# Recognition of a Barwin domain-containing protein by an antibody Fv

The target is a Barwin domain-containing protein from Cryptococcaceae, or possibly one domain of it: MFTKAIFATLAALSVVSAAPSFEKRDDSQGTATYYTASGVGACGSTISDSDYIVAMNAAQYDSSVCNKQIWTWNAATQRLAFATVVDLCPSCSSGDLDLSTSLFSYLSDGNLDQGVFDVKWGFA

The starting binder is an antibody Fv: VH: QVQLVQSGAEVKKPGSSVKVSCKASGYTFTDYYISWVRQAPGQGLEYLGIIDPHNGLTNYNEKFKGRVTITADKSTSTAYMELSSLRSEDTAVYYCARVEPDEEEDSLGMDVWGQGTMVTVSS VL: DVVMTQSPLSLPVTLGQPASISCRSSQSVLDSDGNTYLYWFQQRPGQSPRRLIYKVSNRVSGVPDRFSGSGSGTDFTLKISRVEAEDVGVYYCMQEYYKPLTFGQGTKLEIK

This is the structural model for those sequences.
Amino acid sequence: MFTKAIFATLAALSVVSAAPSFEKRDDSQGTATYYTASGVGACGSTISDSDYIVAMNAAQYDSSVCNKQIWTWNAATQRLAFATVVDLCPSCSSGDLDLSTSLFSYLSDGNLDQGVFDVKWGFA
Amino acid sequence: QVQLVQSGAEVKKPGSSVKVSCKASGYTFTDYYISWVRQAPGQGLEYLGIIDPHNGLTNYNEKFKGRVTITADKSTSTAYMELSSLRSEDTAVYYCARVEPDEEEDSLGMDVWGQGTMVTVSS
Amino acid sequence: DVVMTQSPLSLPVTLGQPASISCRSSQSVLDSDGNTYLYWFQQRPGQSPRRLIYKVSNRVSGVPDRFSGSGSGTDFTLKISRVEAEDVGVYYCMQEYYKPLTFGQGTKLEIK
């Protein structure tokens, strides 16, 4: 299964001026949970549980990550998906993500009953 | 038995576009990303971009942003790469590859590649 | 982009003799986690590239132990202790630390 290569193959974001400033890989890992994503998320938009979206743990959240794309990967199922940061999970530990039900279901092969899985992720 | 089969060689004029197809078989197409790389004559490999066939989301090498479009058709298990505004330096062999990340290697494992598509851009 | 520079670009070797391929990166590819994201690939004639060495010195499963990698900082080396006929092909180094990933130009190994 292929965790870090996805991050490294993604197109470099444009840099604003200055000496060469290449983006480093910044992979994270933790525990994925899920919630029924609805209403207005911490990033200020109306969110839907049918979209591939996440609530970011408080240690890694600030407003600058809002609406950014991340890759998410479950090694146990070997499933990989892009998702959007739209919300804050204040109770999540560093490295953890709280996923929309649709995203959790995809990454877990439909096994919502497991409740959690080990997730690897990084900004696209 | 996992295979990626690409469309045939193309000869194009400068300023035109090319669209290369990459048909997947032997696995569940939407479960793996597809990346695209190219190799110009006498040069190394160059990354173009990647697509998640499940949701169609893409990421591109900034060098090609604005000229490259990568798409996927779930119903035919086929990925496409389109490069527009072709120049003579776009002459290369273009490859698709299935992305198979490896946890131990911490690496994009592109172990299954298409056979390559030669694109020649000449006046 | 991080530039990967290989030498030599062409490497004729007598069967059974050692071979050494150099790779230099324009920037360090060492992360603060202690990992160096430098990889080697082998492309045999008419075949897709295959992974050979990961993170400088670790052989991918199934790769013969005559292949070894070493190096640090920006200077890396792939060695083949005793070249066999099946080792003919092009060898690439690659970095996977900075976006986008980049490859060296390749080193063509031939039996003379």
């Amino acid at each position: 299964m292929f965790t870090k290569a996805i991050f490294a193959t993604l197109a470099a974001l444009s840099v604003v001026s200055a000496a060469p400033s290449f983006e480093k890989r910044d992979d994270s890992q933790g525990t994925a949970t899920y919630y029924t994503a609805s209403g207005v998320g911490a990033c200020g938009s109306t969110i839907s549980d049918s979209d591939y979206i996440v609530a970011m743990n408080a240690a890694q959240y600030d407003s600058s990550v809002c609406n950014k794309q991340i890759w998410t990967w479950n090694a146990a199922t070997q499933r990989l998906a892009f998702a959007t940061v739209v919300d804050l999970c204040p109770s999540c530990s560093s490295g953890d993500l709280d996923l929309s039900t649709s995203l959790f279901s995809y990454l877990s092969d439909g096994n919502l009953d497991q409740g959690v899985f080990d997730v690897k992720w990084g900004f696209a | 038995q996992v295979q990626l089969v690409q469309s045939g060689a193309e000869v194009k004029k400068p300023g035109s576009s090319v669209k290369v197809s990459c048909k997947a078989s032997g696995y569940t197409f939407t479960d793996y990303y597809i990346s695209w790389v190219r190799q110009a004559p006498g040069q190394g490999l160059e990354y173009l971009g990647i697509i998640d066939p499940h949701n169609g989301l893409t990421n591109y090498n900034e060098k090609f942003k604005g000229r490259v479009t990568i798409t996927a058709d779930k119903s035919t298990s086929t990925a496409y790469m389109e490069l527009s505004s072709l120049r003579s330096e776009d002459t290369a062999v273009y490859y698709c590859a299935r992305v198979e990340p490896d946890e131990e290697e911490d690496s994009l494992g592109m172990d299954v590649w298409g056979q390559g598509t030669m694109v020649t851009v000449s006046s | 982009d991080v530039v990967m520079t290989q030498s030599p670009l062409s490497l004729p070797v007598t069967l059974g003799q050692p071979a050494s391929i150099s790779c230099r990166s324009s920037q360090s590819v060492l992360d603060s986690d202690g990992n160096t994201y430098l990889y080697w690939f082998q492309q045999r004639p008419g075949q897709s590239p295959r992974r050979l060495i990961y993170k400088v010195s670790n052989r991918v499963s199934g790769v013969p132990d005559r292949f070894s990698g070493s190096g640090s900082g920006t200077d890396f080396t792939l060695k083949i202790s005793r070249v066999e006929a099946e080792d003919v092909g092009v060898y690439y180094c690659m970095q996977e630390y900075y976006k986008p990933l980049t490859f060296g130009q390749g080193t063509k190994l031939e039996i003379k």

Binder residues are marked HC (heavy chain) or LC (light chain), and unmarked residues belong to the target. Numbering runs sequentially along each chain.

In the starting complex, CDR-H1 and CDR-H2 meet the target strand bearing Arg79, Leu80 and Phe82, along with Tyr52 in a loop and Tyr106 in a helix. CDR-H3 reaches Trp73, Arg25 and residues near the target's N-terminus. The light chain lies mainly along the loop from Phe22 to Arg25.

All structures and outcomes here are computed predictions, untested by experiment. Each mutant is made from, and compared with, the best design so far, called the incumbent.

## HC glycine 109 to glutamate

Modelled with the target, the HC Glu109 mutant is seemingly a weaker binder. HC Gly109, in CDR-H3, only grazes Phe2, and with glutamate the binder cannot be placed reliably. The loop may need glycine's small size or flexibility, but there are no new contacts to judge by. The starting design remains the incumbent.

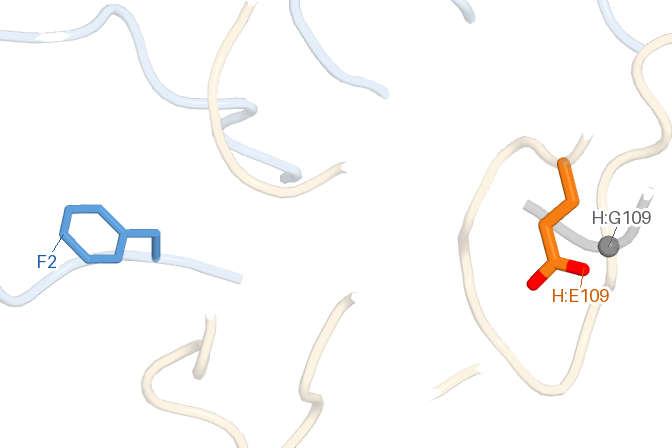
HC glycine 109 to glutamate near Phe2, with the old side chain in gray, the new in orange and the target in blue. Throughout, dashed lines are the polar contacts of just the one model drawn; only those that persist from model to model count as bonds in the text.

## HC tyrosine 33 to phenylalanine

Predicted affinity with HC Phe33 is greatly improved. In CDR-H1, tyrosine rests against Leu80 and Phe82 and hydrogen-bonds to the Phe82 backbone. Phenylalanine gives up that bond but, in a shifted pose, adds Trp71 and Ala81 to its packing partners. Removing the hydroxyl probably lets the ring settle more fully onto this nonpolar patch. The mutant becomes the incumbent.

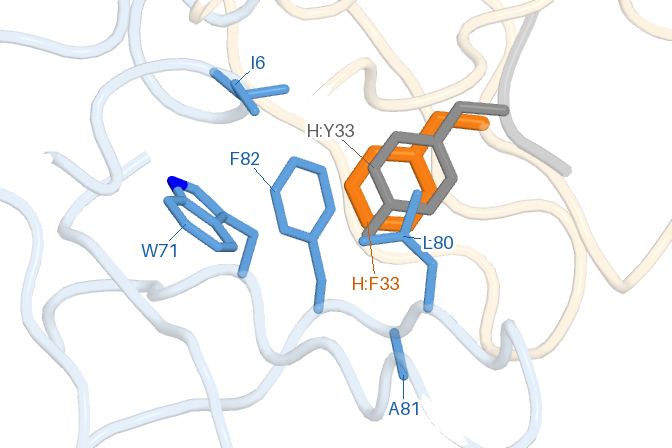
HC tyrosine 33 to phenylalanine, with Trp71, Leu80, Ala81 and Phe82.

## HC glutamate 103 to proline

Against the incumbent, HC Pro103 is predicted to be about equivalent. The CDR-H3 glutamate lies against Trp73 and forms a salt bridge with Lys120, whereas proline merely brushes Trp73. The pose moves, bringing HC Leu57 onto Gln69 and breaking the links from HC Asp31 to Arg79 and HC Asp106 to Arg25. These polar contacts may be worth little, or their loss may be offset. Glutamate stays.

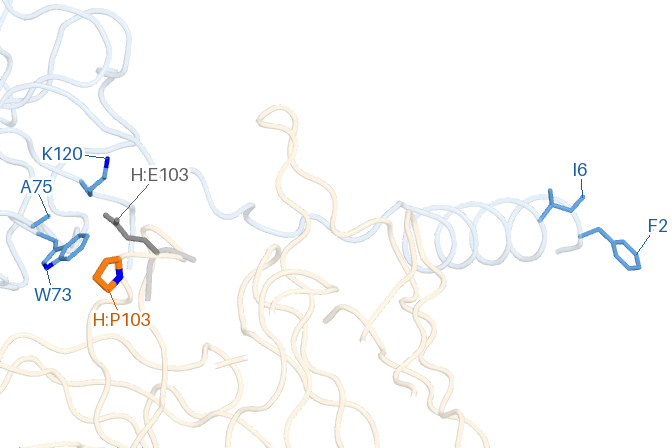
HC glutamate 103 to proline, with Trp73, Ala75 and Lys120.

## HC phenylalanine 33 to valine

The modelled HC Val33 mutant appears to be a far weaker binder. Valine touches Phe7 instead of the patch formed by Trp71, Leu80, Ala81 and Phe82. As the binder shifts, CDR-H1 loses its bonds to Tyr106 and Arg79, and HC Asp106 approaches the like-charged Asp27. Nonpolar character alone seems insufficient without the reach and breadth of a ring. Phenylalanine is retained.

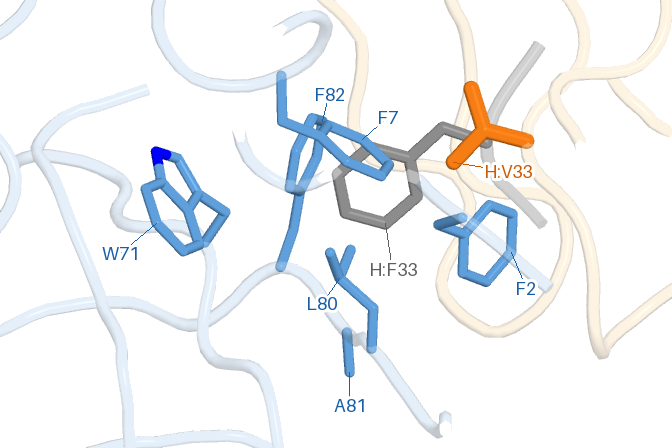
HC phenylalanine 33 to valine, with Phe7, Trp71, Leu80 and Phe82.

## HC valine 99 to isoleucine

Computed affinity with HC Ile99 is essentially unaltered. The CDR-H3 valine makes only marginal contact with Leu80, and isoleucine finds no consistent partner. An extra methylene group probably matters little at a position so loosely involved. Valine stays.

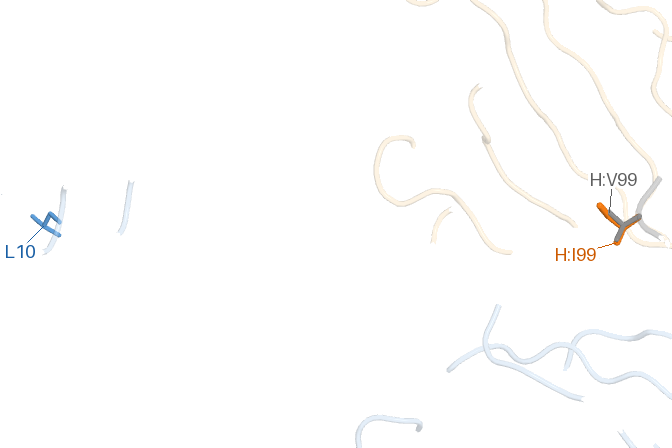
HC valine 99 to isoleucine, with Leu10.

## HC serine 107 to aspartate

Compared with the incumbent, HC Asp107 is predicted to bind more strongly. Serine at this CDR-H3 position scarcely reaches Arg25, while aspartate forms a salt bridge with it. The pose adjusts and HC Asp31 loses its bridge to Arg79, while LC Lys99 loses its bridge to Glu23 but gains packing against Ala124. Pairing a carboxylate with the guanidinium group of Arg25 plausibly outweighs the losses. The replacement is carried forward.

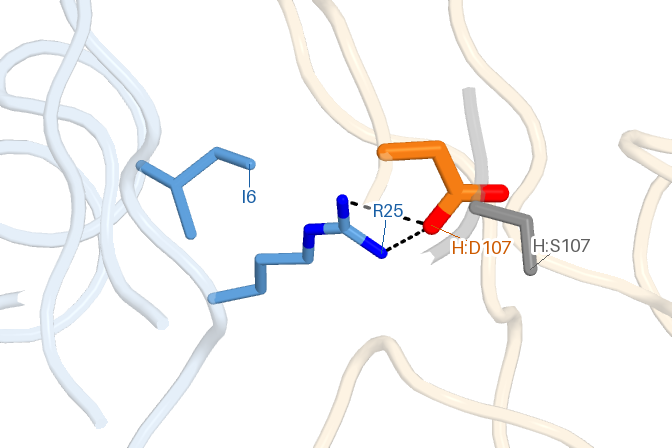
HC serine 107 to aspartate, with Ile6 and Arg25.

## LC serine 32 to arginine

In the modelled complex, the LC Arg32 mutant is seemingly a stronger binder. Serine in CDR-L1 has no lasting contact with the target, and arginine only skims Gln60, too little to explain the gain. Longer-range attraction to the acidic Asp26 and Asp27 is possible, though no salt bridge appears. This mutant becomes the incumbent.

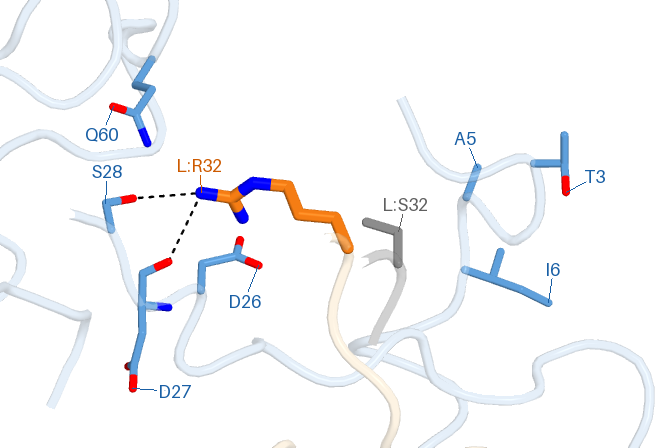
LC serine 32 to arginine, with Asp26, Asp27, Ser28 and Gln60.

## LC tyrosine 97 to methionine

Predicted affinity with LC Met97 is compromised. Both residues, in CDR-L3, lie against Lys24 and make a backbone-to-backbone hydrogen bond with Arg25, so the contacts do not account for the difference. The pose does shift, suggesting that the rigid ring supports the arrangement better than a flexible chain. Tyrosine is kept.

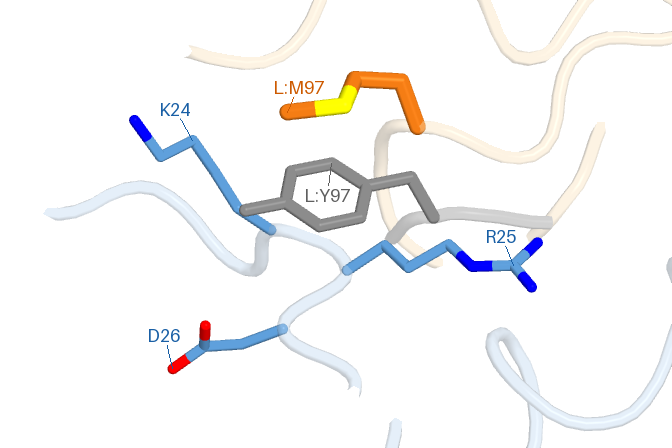
LC tyrosine 97 to methionine, with Lys24, Arg25 and Asp26.

## HC aspartate 52 to tyrosine

Against the incumbent, HC Tyr52 is predicted to be far weaker. The CDR-H2 aspartate both touches Phe82 and hydrogen-bonds to its backbone. With tyrosine, no dependable pose emerges. A bulky ring probably cannot fit where a short polar group meets the strand. Aspartate remains.

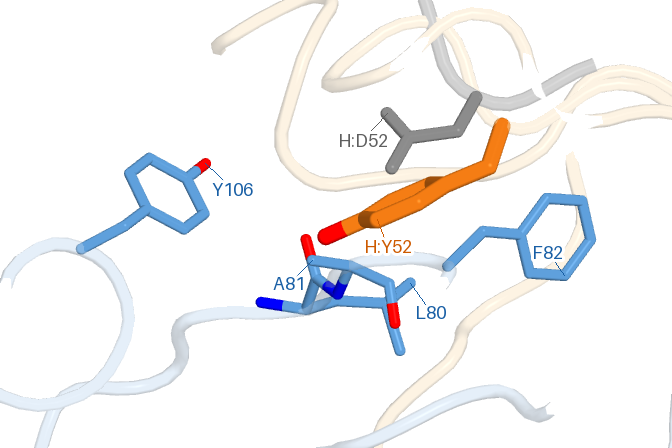
HC aspartate 52 to tyrosine, with the mutant laid onto the earlier design's pose beside Leu80, Ala81, Phe82 and Tyr106.

## LC lysine 99 to tyrosine

The LC Tyr99 mutant, as modelled, looks a much weaker binder. In this comparison the CDR-L3 lysine holds Glu23 through packing, a salt bridge and a main-chain hydrogen bond, and also rests on Ala124 and bonds to its backbone. Tyrosine keeps no stable contact, and the pose changes. A long, positive side chain seems suited to linking the loop's glutamate with the end of the target chain. Lysine is retained.

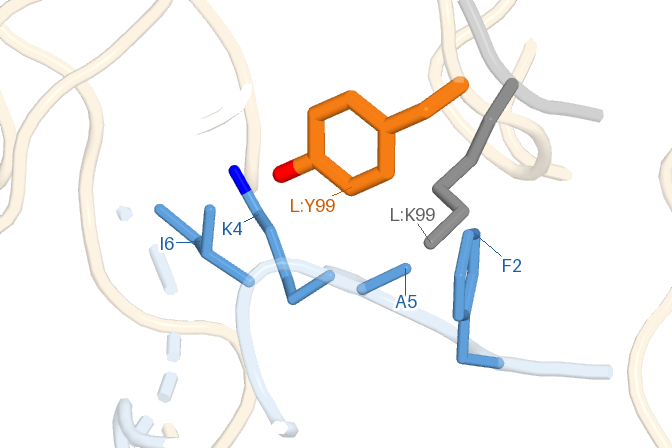
LC lysine 99 to tyrosine, with the old binder laid onto the new pose beside Phe2, Lys4, Ala5 and Ile6.

## LC arginine 32 to asparagine

Expected affinity with LC Asn32 is reduced. The faint contact with Gln60 disappears, although elsewhere HC Asp106 gains packing against Lys120 and HC Leu108 against Leu80. The contacts again explain little, but arginine outranks both serine and asparagine, which suggests that charge or length matters. Arginine stays.

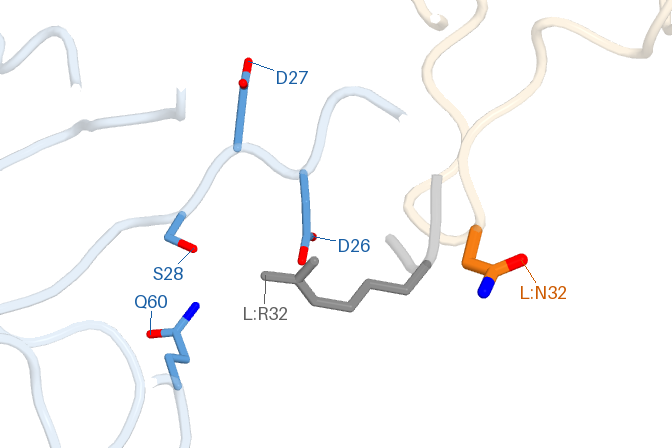
LC arginine 32 to asparagine, with Asp26, Asp27, Ser28 and Gln60.

## LC tyrosine 37 to valine

Relative to the incumbent, LC Val37 is computed to be far weaker. The CDR-L1 tyrosine lies against Arg25 and hydrogen-bonds to Asp27, and valine does neither. In the altered pose, LC Glu96 packs against Arg25 and LC Tyr97 bonds to Asp26, but HC Asp107 loses its salt bridge. The ring may help position Arg25 for that bridge. Tyrosine is kept.

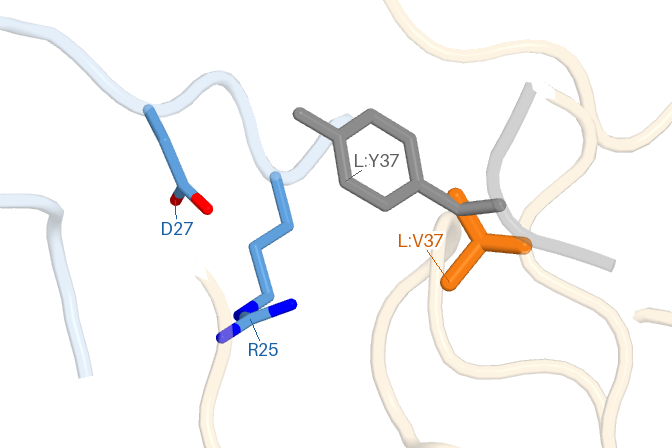
LC tyrosine 37 to valine, with Arg25 and Asp27.

## HC aspartate 31 to asparagine

Modelled with the target, the HC Asn31 mutant seems a weaker binder. The incumbent's CDR-H1 aspartate only brushes Leu80 and Tyr106, whereas asparagine hydrogen-bonds to Tyr106 in a shifted pose. That added bond does not explain a decline. The missing charge might, since aspartate pairs with Arg79 in some of the other complexes. Aspartate remains.

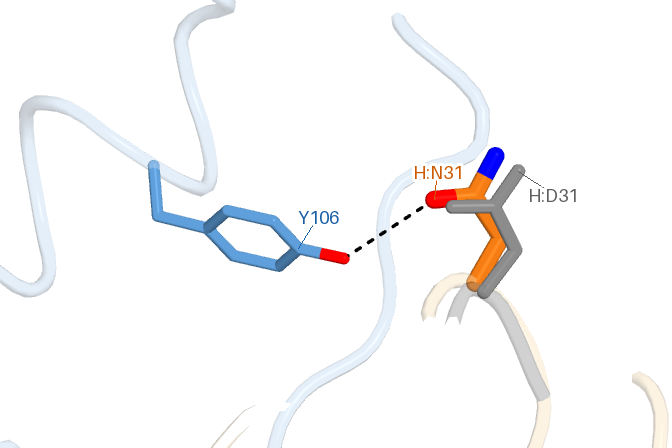
HC aspartate 31 to asparagine, with Tyr106.

## HC aspartate 107 to lysine

Predicted affinity with HC Lys107 is severely compromised. The salt bridge to Arg25 gives way to two positive charges close together, and HC Glu103 leaves Trp73, though LC Lys99 gains contact with Phe123. Turning attraction into repulsion is the likely cause. Aspartate is retained.

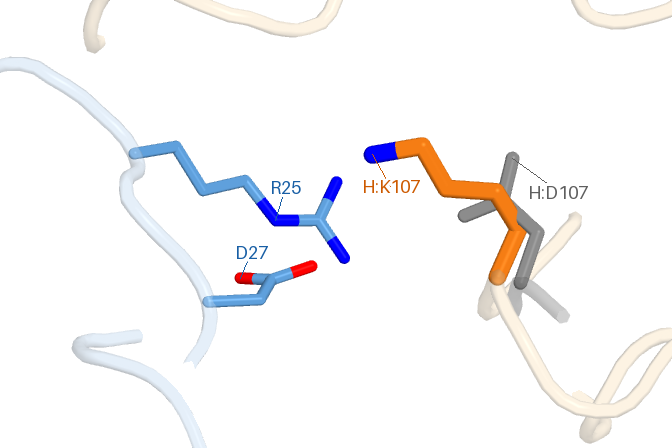
HC aspartate 107 to lysine, with Arg25 and Asp27.

## HC leucine 108 to tyrosine

Against the incumbent, HC Tyr108 is expected to bind far more weakly. Either side chain rests on Trp71, but in the mutant HC Glu103 loses its packing against Trp73. That alone hardly explains the drop, since HC Pro103 is tolerated. The larger, more polar tyrosine may disturb the fit of CDR-H3. Leucine stays.

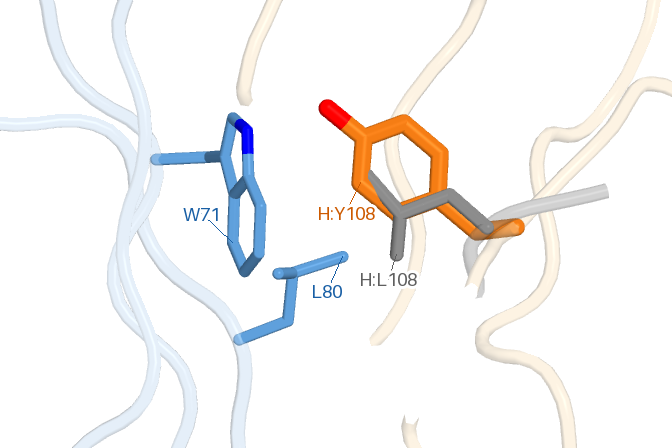
HC leucine 108 to tyrosine, with Trp71 and Leu80.

## HC proline 101 to tyrosine

The modelled HC Tyr101 mutant is seemingly a stronger binder. Proline in CDR-H3 contacts Trp73 and Leu80. Tyrosine spans Trp71, Trp73 and Lys120, while HC Leu108 takes up contact with Leu80. A broad ring probably covers the two indoles and the lysine's hydrocarbon stem better than proline can. The mutant becomes the incumbent.

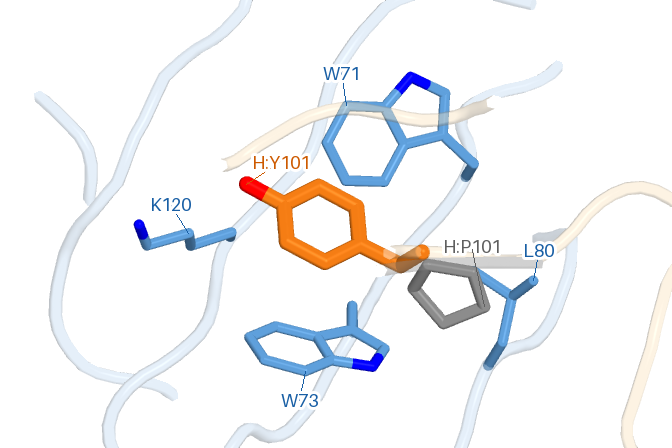
HC proline 101 to tyrosine, with Trp71, Trp73, Leu80 and Lys120.

## HC aspartate 107 to phenylalanine

Computed affinity with HC Phe107 is diminished. The ring trades the Arg25 salt bridge for packing against Arg25, Trp71 and Leu80. HC Asp106 switches its own bridge from Lys120 to Arg25, coming close to the like-charged Asp27. HC Tyr101 loses Lys120 and HC Thr30 its bond to Tyr106. The new packing and substitute bridge appear to compensate only in part. Aspartate is kept.

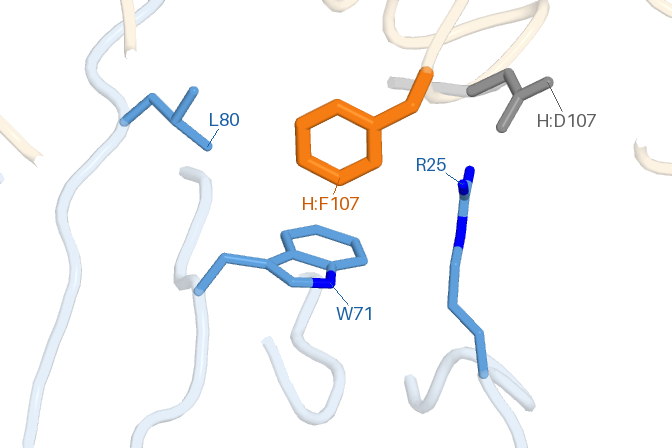
HC aspartate 107 to phenylalanine, with Arg25, Trp71 and Leu80.

## The resulting design and the target's preferences

The best design combines HC tyrosine 33 to phenylalanine, HC proline 101 to tyrosine, HC serine 107 to aspartate and LC serine 32 to arginine. It is predicted to bind far better than the start, and its interface is modelled with confidence.

Its sequence is: VH: QVQLVQSGAEVKKPGSSVKVSCKASGYTFTDYFISWVRQAPGQGLEYLGIIDPHNGLTNYNEKFKGRVTITADKSTSTAYMELSSLRSEDTAVYYCARVEYDEEEDDLGMDVWGQGTMVTVSS VL: DVVMTQSPLSLPVTLGQPASISCRSSQSVLDRDGNTYLYWFQQRPGQSPRRLIYKVSNRVSGVPDRFSGSGSGTDFTLKISRVEAEDVGVYYCMQEYYKPLTFGQGTKLEIK

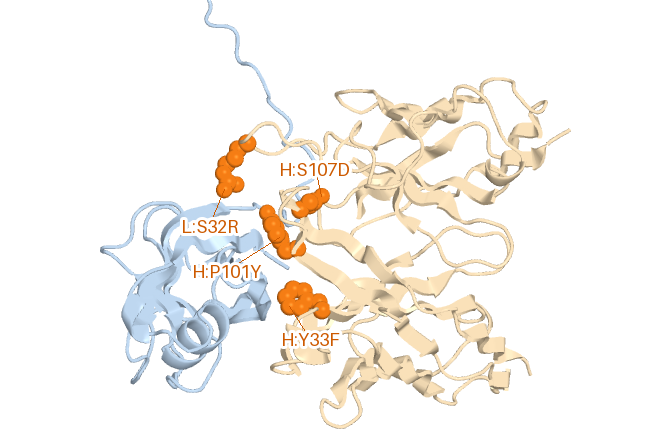
The whole final complex, with the target in pale blue, the binder in pale orange and the side chains that differ from the start as orange spheres.

On the target's strands, the predictions favor well-fitted nonpolar cover: phenylalanine at HC 33 over Trp71 and Leu80 to Phe82, tyrosine at HC 101 across Trp71, Trp73 and Lys120, and leucine at HC 108. Beside them, a compact aspartate at HC 52 bonds to the Phe82 backbone.

Along the charged loop, they favor complementary charges supported by rings. Arg25 takes aspartate at HC 107 and tyrosines at LC 37 and LC 97, while Glu23 and Ala124 take lysine at LC 99. Arginine at LC 32 and aspartate at HC 31 are also preferred, for less certain reasons.

The predictions disfavor shrinking the rings at HC 33 or LC 37, placing a positive charge at HC 107, exchanging HC Gly109 for glutamate, and putting tyrosine at HC 52, HC 108 or LC 99. Added aromatic bulk seems to pay where it extends cover of the tryptophans without giving up an important polar partner or disturbing an existing fit.